The binder covers a patch on a mycothiol maleylpyruvate isomerase-like protein from Micromonosporaceae where helices meet a proline-rich loop. Nonpolar side chains lie among charged and polar ones here, and a 66-residue minibinder faces them mainly with its beta strands.

The target sequence: MPAEDFRAAVQRLLAQVGHWETGRWSALATGTPGTRGDLVHALVQRLADLAADAESRPRRPVPREPDTTLPDQLRVMTGDLLAADAPTAALDRATADILDTRRHL

The starting binder: MLEKVLKKLREKFVWVFYGKREDKYGPYVQIIVYDEDNNRYVFEMDEDDNLEFKDIDAEEEILKVL

Folding the sequences together gives this model.
């Protein structure tokens, strides 16, 4: 079930990063340019874009808050995507994006 | 109560972020909102649903919505 797979991917990501302090977020991502915080912020932006599309709203840049708020932003954007009753393709893409991000943390 | 507050905020603000925090006085929720002009307002809600506003204009802008 795409929504169940998405929820599981979200929970695994949050379990991995939900307690990270600033120093851990500032470390470089593995196998890709940028910090771990940069990578997860980009994920938050992609999730926000998918949610906006599902709700027929314009895409807007997600403001950059301190990296320790990234788990909060993840919870908000993934919740919005689920509440929007996003199509299966959007949920599958979101799940793939989460798994791909985790590969480089 | 948090759910009702968040629902009202999402009707009026472009971004609504929130997270559970804890200090020496106990747990609270920090709430950050952005409007269409990218103005940022921050407030907190404690266990008893008391609000504490962190910006001089936040009280006026948030209470208009709630």
């Amino acid at each position: 079930m795409p929504a169940e797979d998405f929820r599981a991917a979200v929970q695994r990501l949050l379990a991995q990063v939900g307690h990270w302090e600033t120093g851990r977020w500032s470390a470089l991502a593995t196998g890709t340019p940028g910090t771990r915080g940069d990578l997860v912020h980009a994920l938050v932006q992609r999730l926000a874009d998918l949610a906006a599309d599902a709700e027929s709203r314009p895409r807007r840049p997600v403001p950059r808050e301190p990296d320790t708020t990234l788990p909060d932003q993840l919870r908000v954007m993934t919740g919005d995507l689920l509440a929007a009753d996003a199509p299966t393709a959007a949920l599958d893409r979101a799940t793939a994006d989460i798994l791909d991000t985790r590969r480089h943390l | 109560m948090l759910e009702k507050v968040l629902k009202k905020l999402r009707e009026k603000f472009v971004w609504v972020f929130y997270g559970k925090r804890e200090d020496k006085y106990g747990p609270y929720v920090q709430i950050i909102v952005y409007d269409e002009d990218n103005n940022r307002y921050v407030f907190e809600m404690d266990e008893d649903d008391n609000l504490e506003f962190k910006d001089i204009d936040a009280e006026e802008e948030i209470l208009k919505v709630l």

Nothing here comes from a binding experiment: every structure and every effect is a prediction. Each variant adds one mutation to the best design so far and is compared with that design.

What happens with F to L at position 17, on the binder's first strand, where the ring packs against target P63 and Q73? The variant is a poorer predicted binder. Leucine only grazes target E65, Q73 and M77, so being nonpolar is apparently not enough without a good fit.

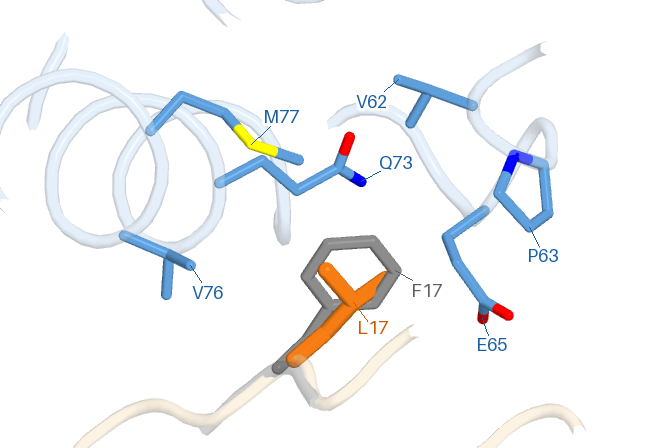
F to L at position 17 near target P63, Q73 and M77, with the old side chain gray, the new one orange and target residues blue. The close-ups each come from a single predicted structure, whose polar contacts are dashed; the description keeps to bonds found in a majority of the models.

How does F to I at position 17 fare in place of that same ring? It is predicted to be harmless, though it brings no gain and F17 stays. Isoleucine loses target P63 but still packs against Q73, which may be enough in this design.

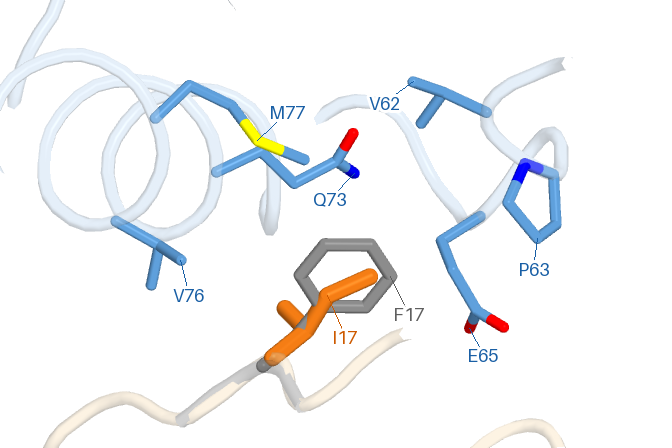
F to I at position 17, with target P63, Q73 and their neighbors.

What about Y to I at position 18, where the tyrosine rests on target V76? Predicted affinity is much lower. Isoleucine lies against target D72 and the binder shifts. Binder W15 loses its packing and hydrogen bond with target P61, while binder R10 swaps target D80 for D72. The cost probably comes from this wider rearrangement.

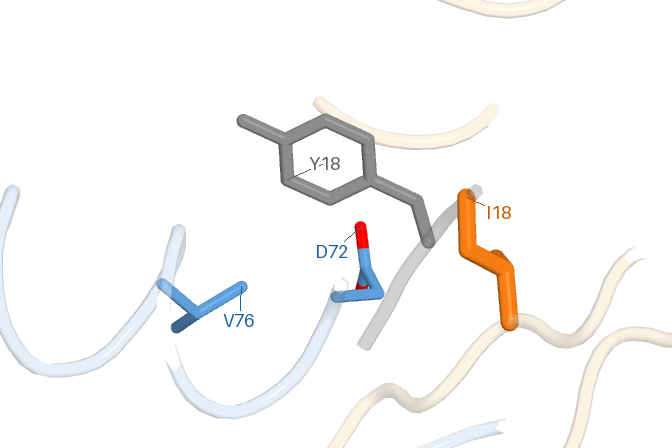
Y to I at position 18, with target D72 and V76.

Does Y to H at position 18, a smaller ring in place of the one on target V76, make a difference? Predicted affinity is essentially unchanged, and the tyrosine is retained. Histidine just brushes target D72. Binder R10 loses its salt bridge to target D80, while binder F17 gains target M77. Tyrosine's own packing seems dispensable.

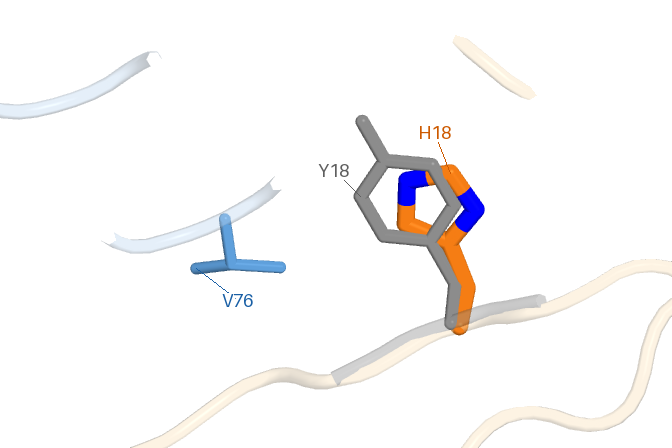
Y to H at position 18, beside target V76.

What follows from G to S at position 19, a first-strand glycine in faint contact with target D72? The predicted effect is strongly negative. Serine sits lightly against target T68 and T69, binder Y18 leaves target V76, and the salt bridge from binder R21 to target D72 breaks. Even a small side chain may crowd this spot or alter the strand's shape.

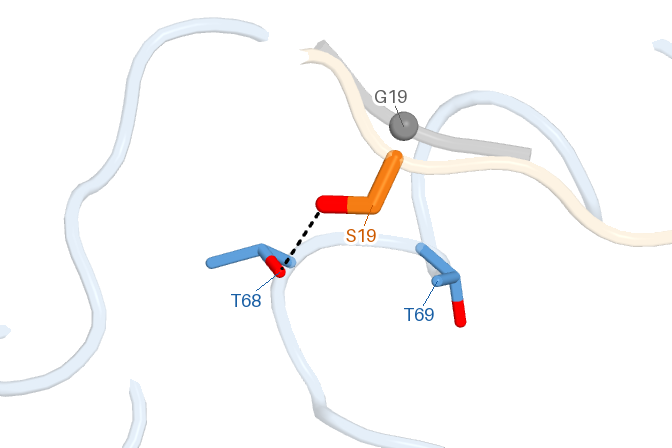
G to S at position 19 near target T68 and T69, with the old binder laid onto the new pose.

What does R to E at position 40 do on the third strand, where the arginine forms a salt bridge with target E65? It is predicted to be very harmful. Two negative charges now sit close together, and repulsion in place of attraction is the likely cause. Binder F17 also moves from target P63 to V62, and binder R10 loses target D80.

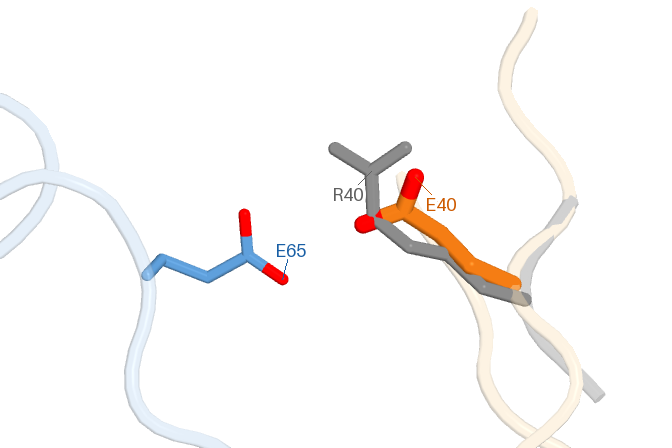
R to E at position 40, with target E65.

How does the design respond to R to G at position 21, the first-strand arginine paired with target D72? This variant is a far poorer predicted binder. Glycine makes no lasting contact, and binder Y18 comes off target V76. Binder R10 leaves target D80 for D72, but this is apparently no substitute for the original pair, which may help hold the strand in position.

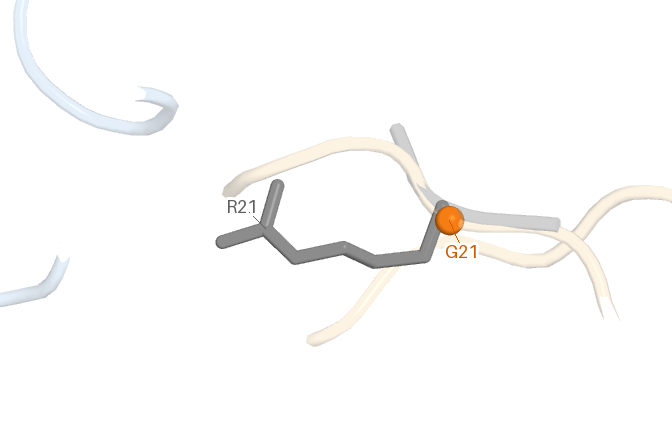
R to G at position 21, with the old binder laid onto the new pose and no target residue near enough to draw.

What comes of I to N at position 32, on the second strand, where isoleucine packs against target E65? The predicted effect is neutral, so I32 remains. Asparagine hydrogen-bonds to the same glutamate. E65 has both a short hydrocarbon stretch and a charged tip, which may be why either partner serves.

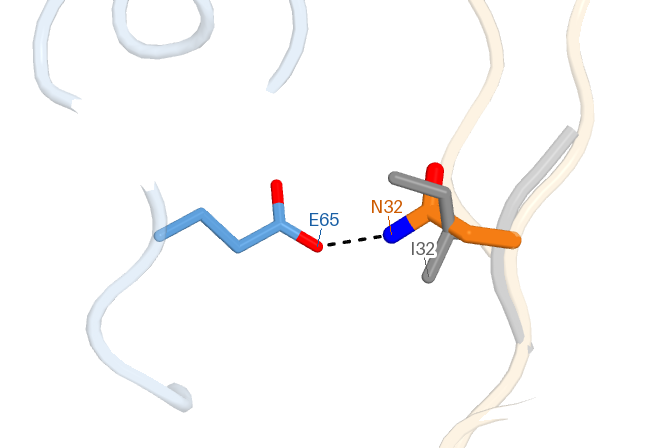
I to N at position 32, with target E65.

And R to I at position 10, in the binder's first helix, where the arginine makes a salt bridge with target D80? The mutation is predicted to be harmless, with no improvement to carry forward. Isoleucine has no steady partner on the target, and binder F17 picks up target M77. This salt bridge seems to contribute little, so its loss probably does not explain the earlier drops.

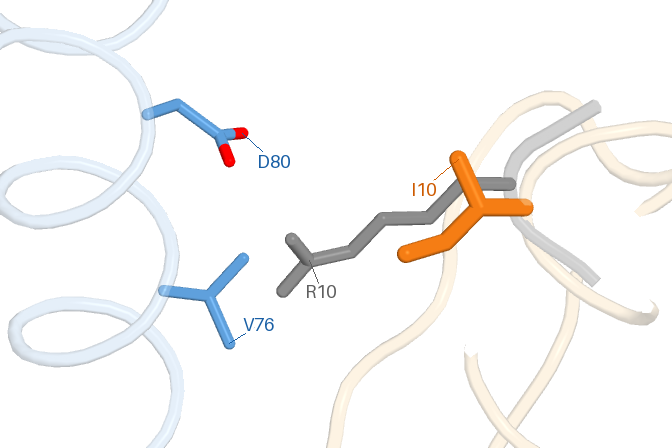
R to I at position 10, with target V76 and D80.

What if the ring against target P63 and Q73 gives way to a charge, with F to R at position 17? Predicted affinity falls sharply. The variant has no reliable bound arrangement, so its contacts cannot be read. A plausible reason is that arginine is costly to bury among the target's proline, valines and methionine.

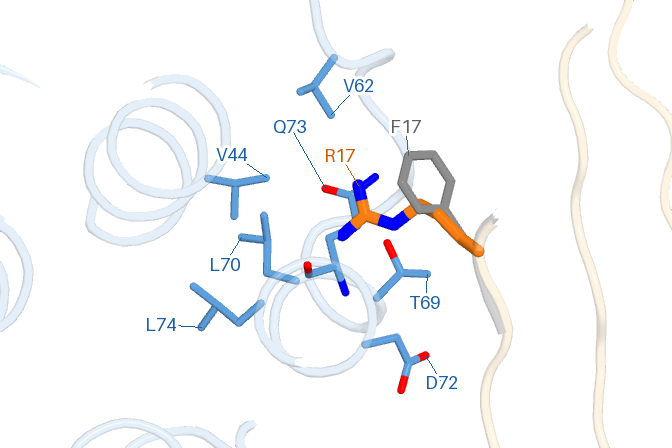
F to R at position 17, with the variant laid onto the earlier design's pose near target V62, D72 and Q73.

How does R to K at position 40 affect the design, given the arginine's salt bridge to target E65? The predicted effect is negative. Lysine still makes the bridge, but binder I32 loses its packing on E65 and binder F17 slides from target P63 to V62. Charge seems to be only part of the job: arginine's broad, flat tip may also keep the neighboring contacts aligned.

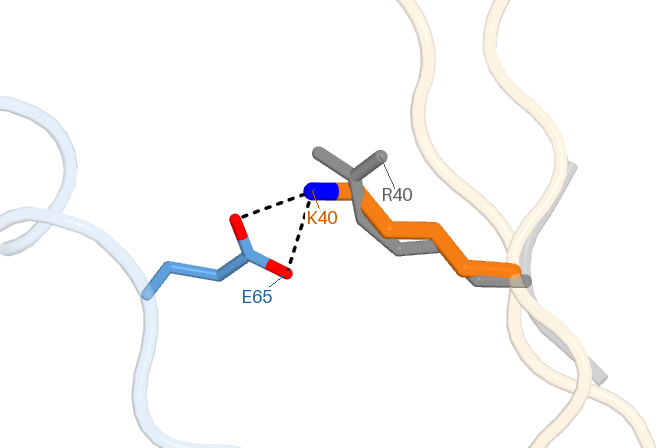
R to K at position 40, with target E65.

What happens with W to V at position 15? This first-strand tryptophan packs against target A48, R60, P61, V62, P63 and M77, and hydrogen-bonds to the backbone of P61. The variant is a poorer predicted binder. It settles in a different pose, with the valine against target V76. Valine can neither span the space between loop and helices nor offer a side-chain hydrogen bond, which probably explains the move.

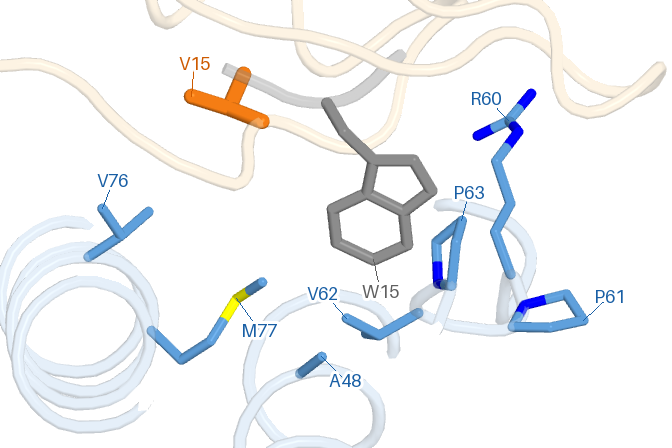
W to V at position 15, with target A48, R60 to P63, V76 and M77.

What about F to N at position 17, putting a small amide where the ring meets target P63 and Q73? Predicted affinity is lower. Asparagine packs against target D72 and Q73 and hydrogen-bonds to the backbone of Q73, but no longer reaches P63. The new bond apparently does not repay the loss of nonpolar surface.

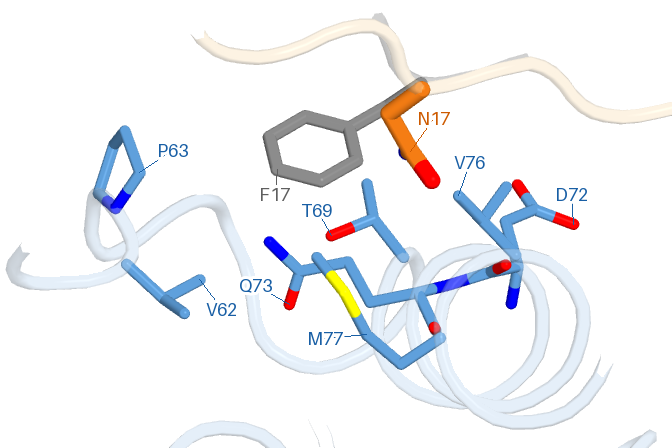
F to N at position 17, with target P63, D72, Q73 and nearby residues.

How does Y perform in place of the arginine bridged to target D72, with R to Y at position 21? The mutation is predicted to be very harmful. Tyrosine packs against target T68 and hydrogen-bonds to it, while binder R10 moves from target D80 to D72. Binder W15 loses target A48 and its hydrogen bond to P61. As with glycine, removing this charge pair seems to unsettle contacts well beyond it.

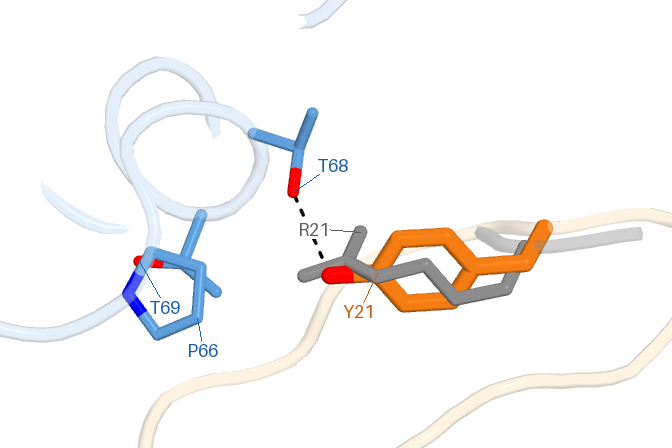
R to Y at position 21 near target P66, T68 and T69, with the old binder laid onto the new pose.

What does F to A at position 43 do, at a third-strand site with no steady target contact? It is predicted to be helpful, and this variant becomes the best design so far. Alanine makes no steady contact either, so the interface does not explain the gain. An effect on the binder's own packing is one possibility.

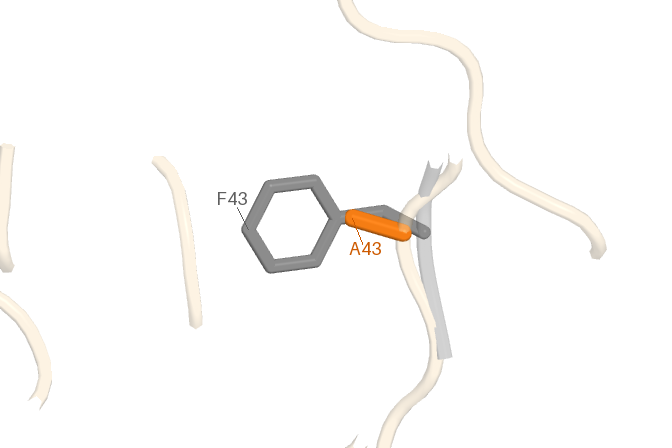
F to A at position 43, with no target residue near enough to draw.

With A43 in place, what comes of Y to P at position 18, replacing the tyrosine on target V76? The variant is a better predicted binder and takes over as the best design so far. Proline only skims target D72 and V76. Binder F17 gains target M77, and binder R10 loses target D80. Histidine produced those same two changes without a benefit, so they are unlikely to be the whole reason. Proline restricts the backbone and may hold this stretch in a suitable shape.

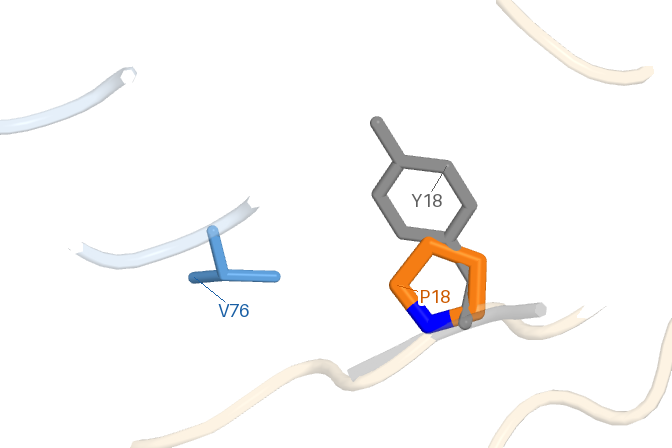
Y to P at position 18, beside target V76.

How does F to I at position 17 fare in this design, where the ring now packs against target P63, Q73, V76 and M77? This time the predicted effect is negative. Isoleucine packs only against target D72 and Q73. The same mutation was neutral in the starting design, and the likely difference is that the more fully engaged phenylalanine now has more to lose.

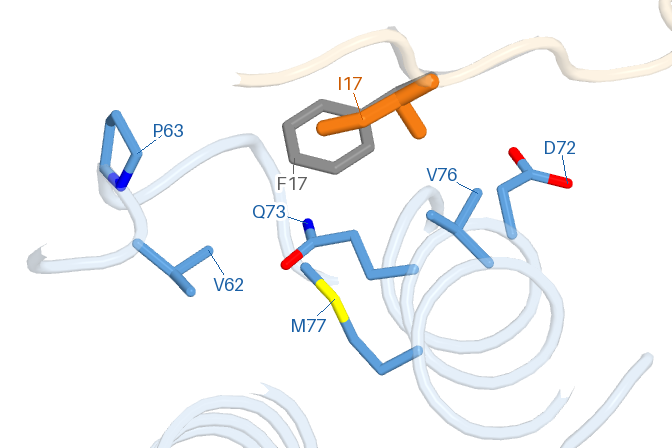
F to I at position 17 in the design carrying P18 and A43, with target P63, D72, Q73, V76 and M77.

What about P to H at position 18, where proline lightly touches target D72 and V76? Predicted affinity is lower, so P18 stays. Histidine keeps only a glancing contact with D72. It matched tyrosine earlier and trails proline now, which fits the idea that backbone shape matters more here than side-chain packing.

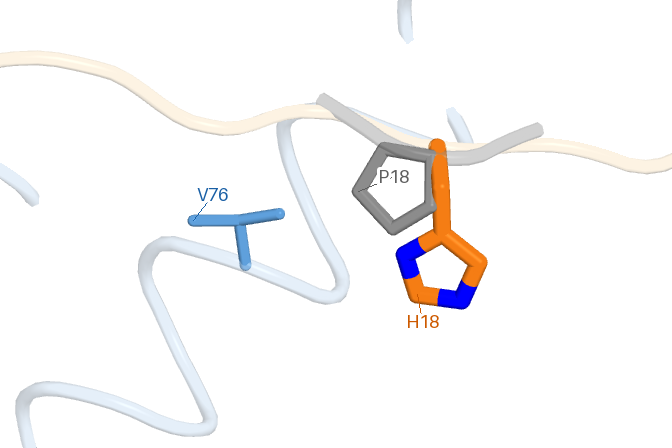
P to H at position 18, beside target V76.

What does E to R at position 22 do, reversing a first-strand charge that has no steady target contact? The predicted effect is neutral, and the mutation is not carried forward. Arginine finds no lasting partner either. A positive charge seems to need the right placement to count, even next door to binder R21.

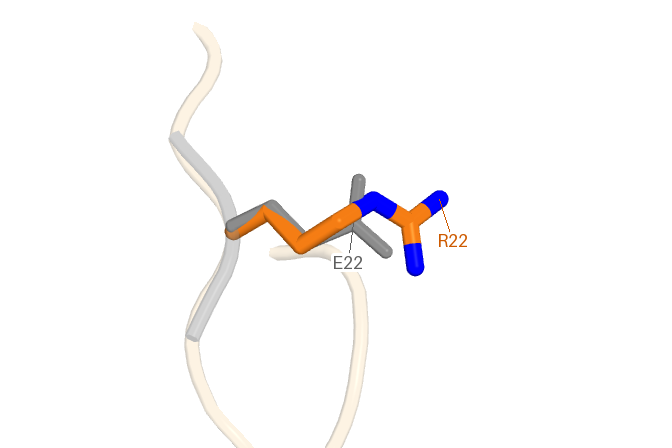
E to R at position 22, with no target residue near enough to draw.

The best design overall carries F to A at position 43 and Y to P at position 18. It is a far better predicted binder than the starting design, and its interface is modeled with confidence.

Its sequence: MLEKVLKKLREKFVWVFPGKREDKYGPYVQIIVYDEDNNRYVAEMDEDDNLEFKDIDAEEEILKVL

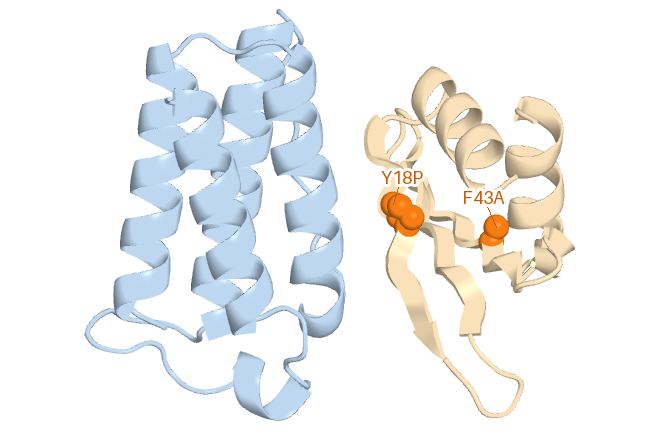
The whole final complex, with the target pale blue, the binder pale orange and the side chains that differ from the start as orange spheres.

For this target, the predictions favor a pair of aromatic anchors with an arginine at each of the acidic sites D72 and E65. Binder W15 fills the space between the target's loop and helices and hydrogen-bonds to the backbone of P61, while binder V14 rests on target R60. Binder F17 covers target P63, Q73, V76 and M77. Binder R21 pairs with target D72, and binder R40 with target E65, where even lysine falls short. E65 also meets binder Y34 and position 32, which accepts isoleucine or asparagine.

The predictions also favor proline at binder position 18, glycine at 19 and alanine at 43, possibly for shape rather than direct contact. They argue against shrinking either anchor, putting a polar or charged residue at 17, isoleucine at 18 or serine at 19, removing the arginine at 21, and placing a negative charge opposite target E65. The salt bridge to target D80 appears optional.